Interviewer: Two sequences open this discussion. The target is adenylate kinase from the Patescibacteria group, possibly one domain of it: MDTQQKHLFFFVGRIASGKETQCVQLAEKLGYTVFSTGGKFREIVASGSLLGNRIKADYERGLLMPSWVANYMLEEFLFNLAPEKGAIFEGSGRDVEQAKVIDEVCTWLGRSYTVLNLDVSEDEVVKRSLLRGRDSTDKDESVIRMRLAEYNRLTKPAIEYFQQLGKCININGEQTPVEVHEEVMRKVTEVLK
The binder is a nanobody, numbered straight along its chain, and it starts as: QVQLVESGGSLVQPGGSLRLSCAASGRFVDYYTMGWFRQAPGKEREFVAAISGRGGDTNYADSAKGRFTLSRDNTKNTVYLQMNSLKPDDTAVYYCAAVLASNYGFEEEELDYWGQGTQVTVSS

This is the structural model for those sequences.
């Protein structure tokens, strides 16, 4: 019986980098499922489990979940992912502690993976965010810059961790969405060779 | 495959209100930017409003600003267009549309999916 283990992909990048849409497009192309950290929280809250009931109030208030809750959900997903099934992850690896868990668990399971970093400059992020939300009274440049500072403090070191492991591929995110998807497919095809 | 089903179109008097719904089904629908276009008889289809996936950012055509409010319920995968202070000029078939990937907006030529339309008629 020919059992082929599917390679996993993690999208990372700044806000407005297009990582969520690229994740969905790749999942459609490969026939993979998507693991969304936010979606998993909603699913667990709806399940009525002990964990779901415990986090329900915080989730509904929009509070950040502790990294170890996010790690638990990722670990549970990975432990239940059949080798012949693939997945693409969005919202994972948001800090170095989460990045270490990703690598340790995937290594322990024998699951190969690649991190796809959608590289978009801060200036382009600001441009995209303002153009998308210019009719919104709550959208301004100071909020966007606060989110960029959070990325630089937490997520950029996580990306650097994956780069040091040789597990990260950069994608030019300053292209049209079609061109970004074409680059993603080229790089993914090389990885899957 | 995403499918979009509009509902709520009706006949209303000028100054009245109406709420349109667009229910989306399919994979990854919460990632799509969704919105509305409208087409009056003998006229070109025109943009009304759009709301981004998951983030909820909205854009409105000038004709809609201040009178229409677009909102999104991701638990039901449905967008709502609340239309107030309706005028005869608002009479049209209203079409729901969706697009997955866009850097800057909601452009008719780039949209992935369209609904079949729902008729709104404003007359005295």
């Amino acid at each position: 019986m020919d059992t082929q283990q599917k390679h996993l992909f993690f999208f990372v990048g700044r806000i407005a980098s297009g990582k969520e849409t690229q994740c969905v497009q790749l999942a459609e192309k490969l026939g993979y499922t998507v693991f969304s950290t936010g979606g998993k929280f909603r699913e667990i809250v709806a399940s009525g489990s002990l964990l779901g009931n415990r986090i329900k109030a915080d989730y509904e208030r929009g509070l950040l979940m502790p990294s170890w809750v996010a790690n638990y959900m990722l670990e549970e997903f990975l432990f239940n992912l059949a080798p012949e099934k693939g997945a693409i992850f969005e919202g994972s690896g948001r800090d170095v502690e989460q990045a270490k868990v990703i690598d340790e668990v995937c290594t322990w399971l024998g699951r190969s993976y690649t991190v796809l970093n959608l590289d978009v400059s801060e200036d382009e992020v600001v441009k995209r965010s303002l153009l998308r939300g210019r009719d919104s009274t709550d959208k301004d440049e100071s909020v966007i810059r606060m989110r960029l500072a959070e990325y630089n403090r937490l997520t950029k070191p996580a990306i650097e961790y994956f780069q040091q492991l040789g597990k990260c591929i950069n994608i030019n995110g300053e292209q049209t969405p079609v061109e970004v998807h074409e680059e993603v497919m080229r790089k993914v095809t090389e990885v899957l060779k | 495959q995403v499918q979009l089903v509009e509902s709520g179109g009706s006949l209303v008097q000028p100054g009245g209100s109406l709420r349109l719904s667009c229910a989306a089904s399919g994979r990854f629908v919460d990632y799509y930017t969704m919105g509305w276009f409208r087409q009056a008889p003998g006229k070109e289809r025109e943009f009304v409003a759009a709301i981004s996936g998951r983030g909820g950012d909205t854009n409105y055509a000038d004709s809609a600003k201040g009178r229409f409010t677009l909102s999104r319920d991701n638990t039901k995968n449905t967008v709502y267009l609340q239309m107030n202070s309706l005028k005869p000029d608002d009479t049209a078939v209203y079409y729901c549309a969706a697009v997955l990937a866009s850097n800057y907006g909601f452009e008719e030529e780039e949209l992935d999916y369209w609904g079949q339309g729902t008729q709104v008629t404003v007359s005295s």
Where do they meet?

Designer: The modelled site combines a greasy patch around the target's V24, A27 and V34 with a positively charged stretch that includes its K127, R128, R132 and K139. The binder's CDR1 covers the first: F28 and Y31 lie against it, while R27 pairs with the target's E28. In CDR2, D57 pairs with the target's K139. CDR3 brings L100 to T21, V24 and Q25 of the target, and A101, N103 and Y104 reach further along. All of this, structures and binding outcomes alike, is computed by a prediction model; nothing here is measured at the bench.

Interviewer: The first candidate is N103Y, in CDR3. The old asparagine sits against the target's R128 and P177, and hydrogen-bonds to the backbone of its Q175; its own backbone bonds to the target's R132. Does binding survive the change intact?

Designer: Yes, intact, by the prediction, though no better, so the incumbent stays. Y103 keeps R128, P177 and the Q175 bond and adds the target's T176, but the backbone bond to R132 goes. Perhaps the larger ring's extra contact offsets that loss.

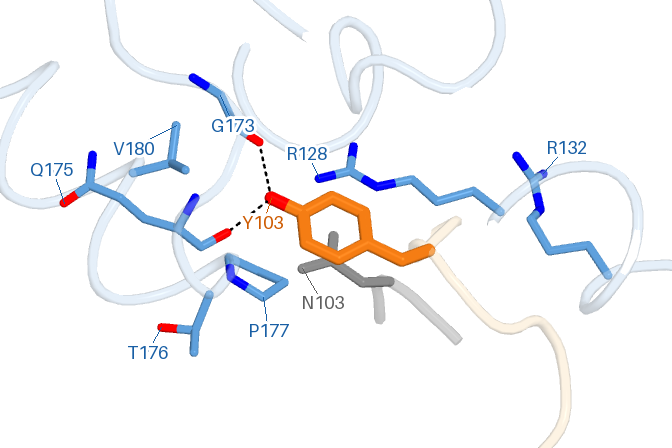
N103Y in close-up, old side chain gray, new one orange and the target's residues blue, including R128, Q175, T176 and P177. These views use one predicted model apiece and draw its polar contacts as dashes; the text goes by what most predictions agree on, which may be fewer bonds.

Interviewer: Next, Y31I in CDR1 with S102N in CDR3. Y31 rests on the target's E20 and V24; S102 offers a backbone hydrogen bond to its R132. Describe the consequence for binding.

Designer: Decline, and a steep one in the prediction. The incumbent stays. The model no longer settles on a docked arrangement, so there are no new contacts to read. Isoleucine lacks tyrosine's ring and hydroxyl, which may matter, but the two changes can't be separated.

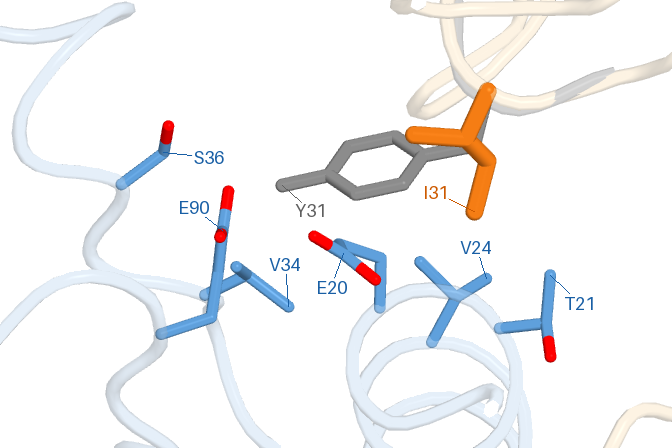
Y31I laid onto the earlier design's pose, near the target's E20, V24 and E90.

Interviewer: Suppose someone swaps in F28M. That phenylalanine, in CDR1, lies against the target's V24, A27, E28 and V34. Is it an upgrade for binding?

Designer: No, a large predicted downgrade; the incumbent is unchanged. Again no reliable pose emerges. Methionine is greasy too, so hydrophobicity alone seems not to be enough here; the flat aromatic ring may be what counts.

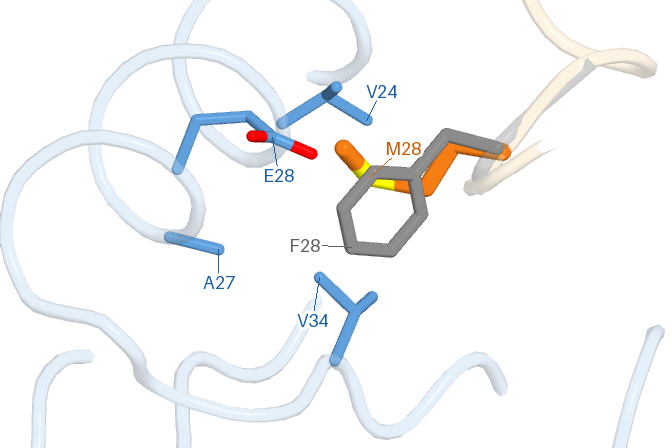
F28M laid onto the earlier design's pose, with the target's V24, A27, E28 and V34.

Interviewer: E110Y is a change late in CDR3, where the glutamate has no steady contact with the target. Does it confer improved recognition?

Designer: No; predicted recognition is about the same, and the incumbent holds. Y110 finds no steady partner either. Contacts shift elsewhere: the binder's Y104 gains the target's P177 while A101 loses it. A position facing away from the target plausibly has little direct influence.

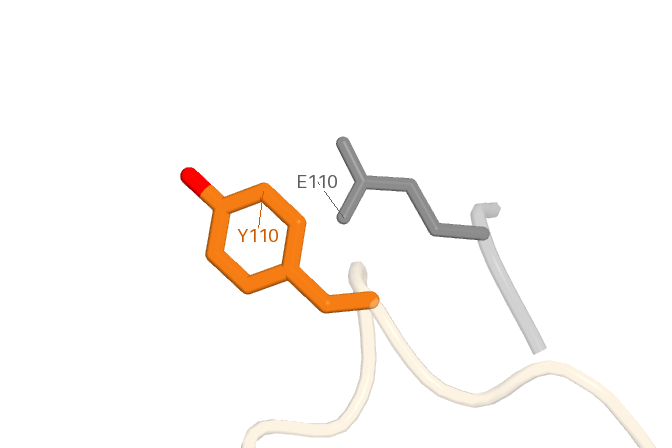
E110Y in close-up, with no target residue near enough to be drawn.

Interviewer: Y31I returns, now with S102T. The old contacts are as before: Y31 on the target's E20 and V24, S102's backbone to its R132. Favourable or unfavourable?

Designer: Unfavourable, strongly so in the prediction, and the incumbent stays. No dependable pose appears. Y31I is common to both failed pairs, which casts suspicion on it, but residue 102 changes each time too, so the cause stays open.

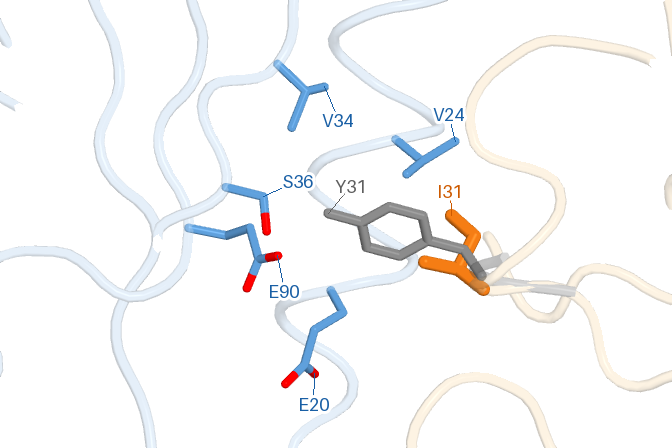
Y31I laid onto the earlier design's pose, near the target's E20, V24 and V34.

Interviewer: Now F28A with L100G. F28 covers the target's V24, A27, E28 and V34, and L100, in CDR3, covers its T21, V24 and Q25. Would you expect this candidate to help the binder engage?

Designer: No, it should hinder engagement badly, according to the model. The incumbent remains, and the docked pose is lost. Both changes strip away greasy surface facing the target's V24, a likely reason, though their shares can't be told apart.

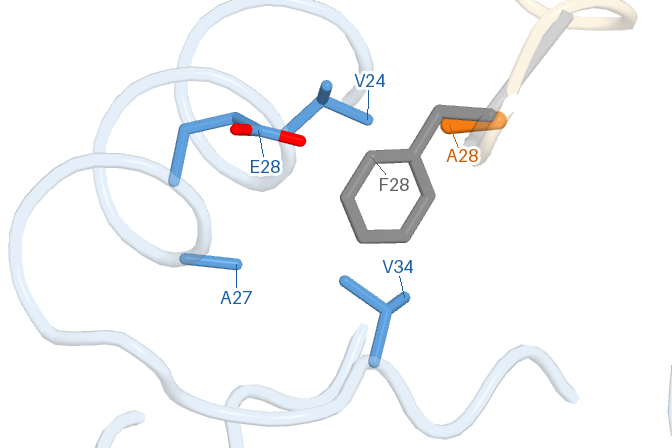
F28A laid onto the earlier design's pose, beside the target's V24, A27, E28 and V34.

Interviewer: L100P tests that CDR3 leucine alone, with its contacts to the target's T21, V24 and Q25. Does binding survive?

Designer: No, it weakens greatly in the prediction, and the incumbent stays. No trustworthy pose is left. Proline is still nonpolar, but smaller and rigid, so it may both fill less space and disturb the loop.

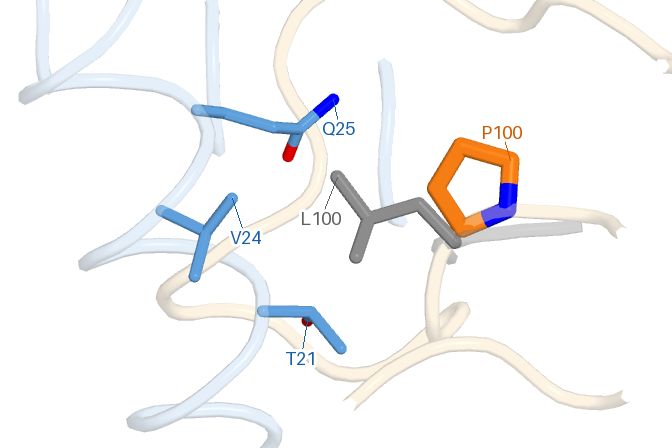
L100P laid onto the earlier design's pose, with the target's T21, V24 and Q25.

Interviewer: G55D in CDR2 joins N103Y. G55 has no steady contact; N103 touches the target's R128, P177 and Q175, with its backbone on R132. A verdict on the consequence?

Designer: Improvement, as predicted, and this pair becomes the incumbent. D55 forms a salt bridge with the target's R132, and Y103 makes the same contacts as when tried alone. The binder's T58 also gains bonds to the target's D135 and S136, while S102 loses its bond to R132. Since N103Y alone is neutral, the gain points to G55D, alone or in combination: a negative charge placed against a positive one.

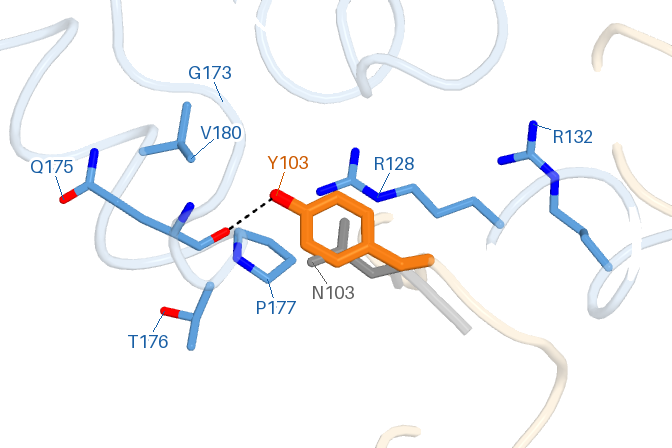
N103Y in close-up within the G55D/N103Y candidate, with the target's R128, Q175, T176 and P177.

Interviewer: From that incumbent, suppose someone swaps in F28Y/L100P. F28 still lies on the target's V24, A27, E28 and V34; L100 touches T21 and V24, and its backbone bonds to T21. An upgrade?

Designer: No, a severe predicted downgrade, so the incumbent stays. The pose is lost once more. L100P is already harmful alone, which could account for it; whether tyrosine is tolerated at 28 remains unknown.

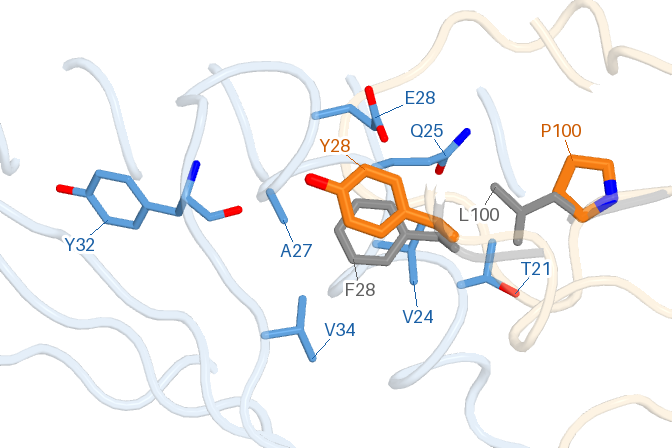
F28Y and L100P laid onto the earlier design's pose, around the target's T21, V24, A27 and V34.

Interviewer: L111V trims a leucine near the end of CDR3 that has no steady contact with the target. Does it improve recognition?

Designer: Yes, predicted recognition improves, and G55D/N103Y/L111V is the new incumbent. V111 touches nothing on the target either. The one listed gain is the binder's Y104 resting on the target's E124, which hardly explains the result.

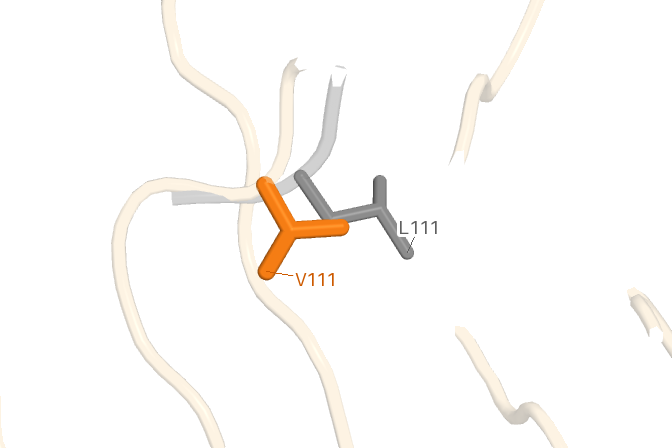
L111V in close-up, with no target residue near enough to be drawn.

Interviewer: A101G is another small CDR3 change. The alanine sits against the target's P177. Favourable or unfavourable?

Designer: Unfavourable, by a large predicted margin; the incumbent stays. G101 loses P177 and only grazes the target's T21. The binder's D30 gains a salt bridge with the target's R42, but D57, Y60 and L100 each lose a contact. Glycine removes a methyl group and adds flexibility, either of which may unsettle the loop.

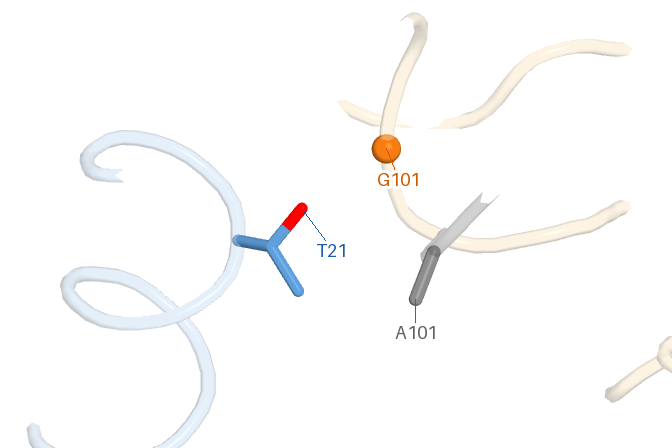
A101G, with the old binder laid onto the new pose, near the target's T21.

Interviewer: S52M is in CDR2, where the serine has no steady contact. Would you expect it to help?

Designer: No, engagement seems unaffected in the prediction, and the incumbent holds. M52 now lies against the target's R132, and D30 pairs with the target's R42. R132 already has D55 as a charged partner, so a greasy neighbour may add little.

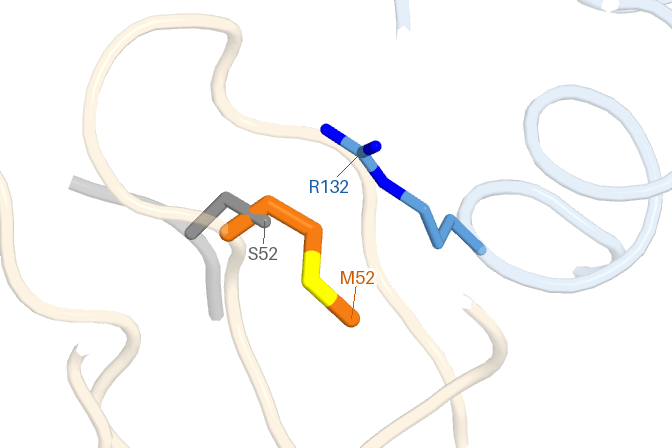
S52M in close-up, beside the target's R132.

Interviewer: T33D in CDR1 comes with E110Y. Neither old residue has a steady contact. Does binding survive intact?

Designer: No, the model expects it to weaken, and the incumbent stays. D33 does pair with the target's R132, and Y110 reaches P177. But the binder's Y103 gives up the target's Q175, T176 and P177. The new charge pair perhaps doesn't repay that shift, though the two changes aren't separated.

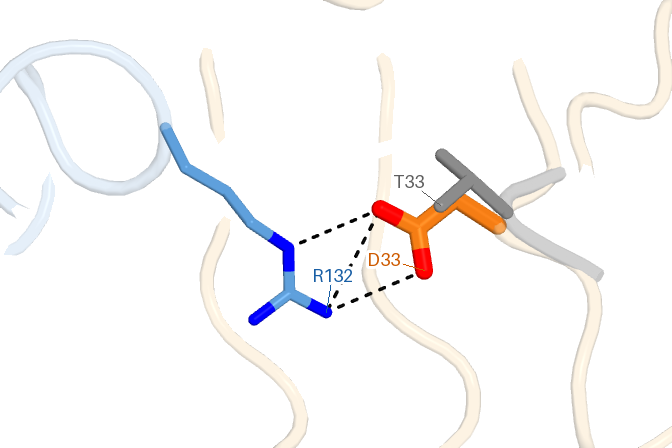
T33D in close-up, with the target's R132.

Interviewer: A101G reappears, now with E110Y. A101 rests on the target's P177; E110 touches nothing steadily. One word?

Designer: Decline, again large in the prediction, with the incumbent kept. G101 just brushes the target's T21, Y110 finds nothing, and the salt bridges from the binder's R27 and D57 disappear. A101G does similar damage alone, so it probably dominates, and E110Y doesn't rescue it.

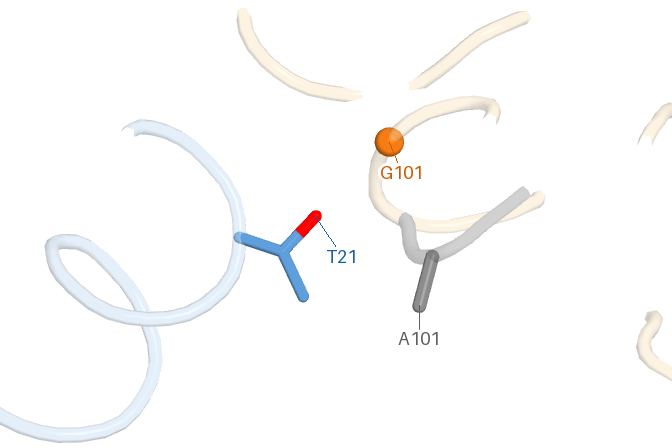
A101G in the A101G/E110Y candidate, with the old binder laid onto the new pose, near the target's T21.

Interviewer: Suppose N59S in CDR2 and Y103F in CDR3 go in together. N59 has only faint contacts, around the target's R132 and D135; Y103 touches R128, T176 and P177 and bonds to the backbone of Q175. An upgrade?

Designer: No, a predicted downgrade, and the incumbent stays. F103 keeps the target's R128 and P177 and meets G18, but loses T176 and the Q175 bond, since phenylalanine has no hydroxyl. S59 touches nothing steadily, and D57 loses its salt bridge. Either change could contribute.

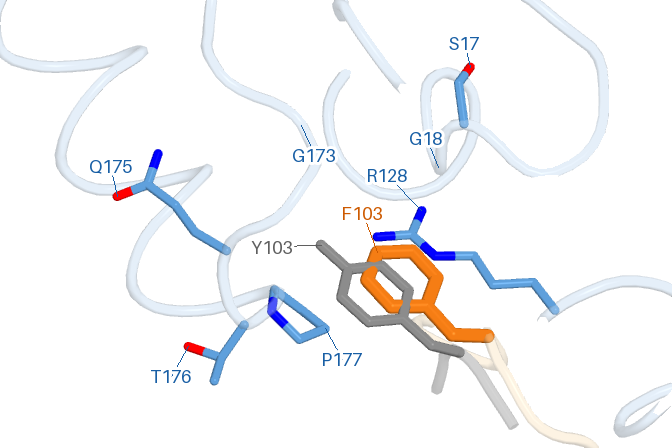
Y103F in close-up, with the target's G18, R128, Q175 and P177.

Interviewer: Last, F28E, at the phenylalanine covering the target's V24, A27, E28 and V34. Does it improve recognition?

Designer: No, predicted recognition worsens drastically, and the incumbent stands. No firm pose remains. A negative charge suits neither the greasy patch nor the target's own E28, the likely objection.

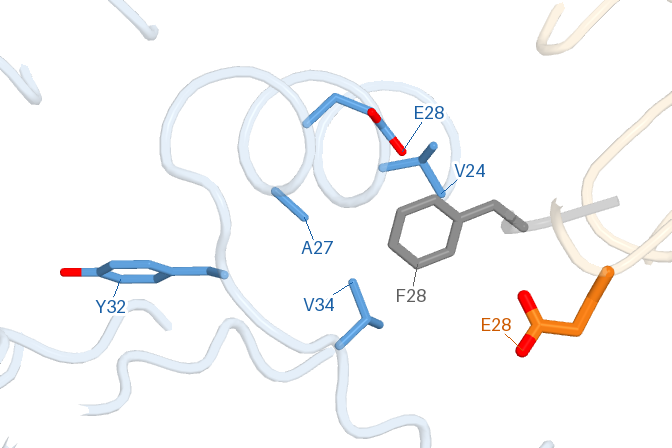
F28E laid onto the earlier design's pose, with the target's V24, A27, E28 and V34.

Interviewer: So which design finishes on top?

Designer: G55D/N103Y/L111V, predicted to be far better than the start, with moderate confidence in its interface: QVQLVESGGSLVQPGGSLRLSCAASGRFVDYYTMGWFRQAPGKEREFVAAISGRDGDTNYADSAKGRFTLSRDNTKNTVYLQMNSLKPDDTAVYYCAAVLASYYGFEEEEVDYWGQGTQVTVSS

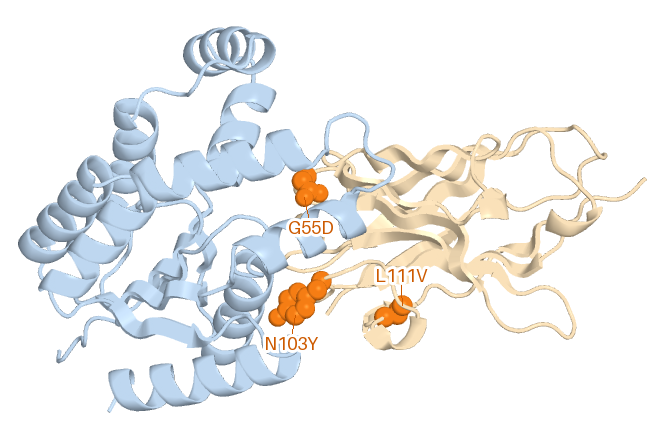
The whole final complex, target pale blue and binder pale orange, with the side chains that differ from the start as orange spheres.

Interviewer: What does this target want from a binder?

Designer: The predictions favor an aromatic, uncharged residue at 28 against the target's V24, A27 and V34; phenylalanine is the only one shown to work, with tyrosine unresolved. They favor keeping leucine at 100, and alanine rather than glycine at 101. Y31 looks worth keeping, though its replacements never came alone.

On the charged side, they favor an acid at 55 facing the target's R132, alongside D57 for K139. A second acid, at 33, shows no benefit in the one pair tried. At 103, asparagine and tyrosine serve about equally alone; both can bond to Q175's backbone, and phenylalanine, which can't, fares worse in a mixed candidate. Position 110 tolerates tyrosine, at least in the starting design, and valine at 111 helps for reasons the contacts don't show.

What to avoid is proline at 100, glycine at 101, and methionine or a negative charge at 28.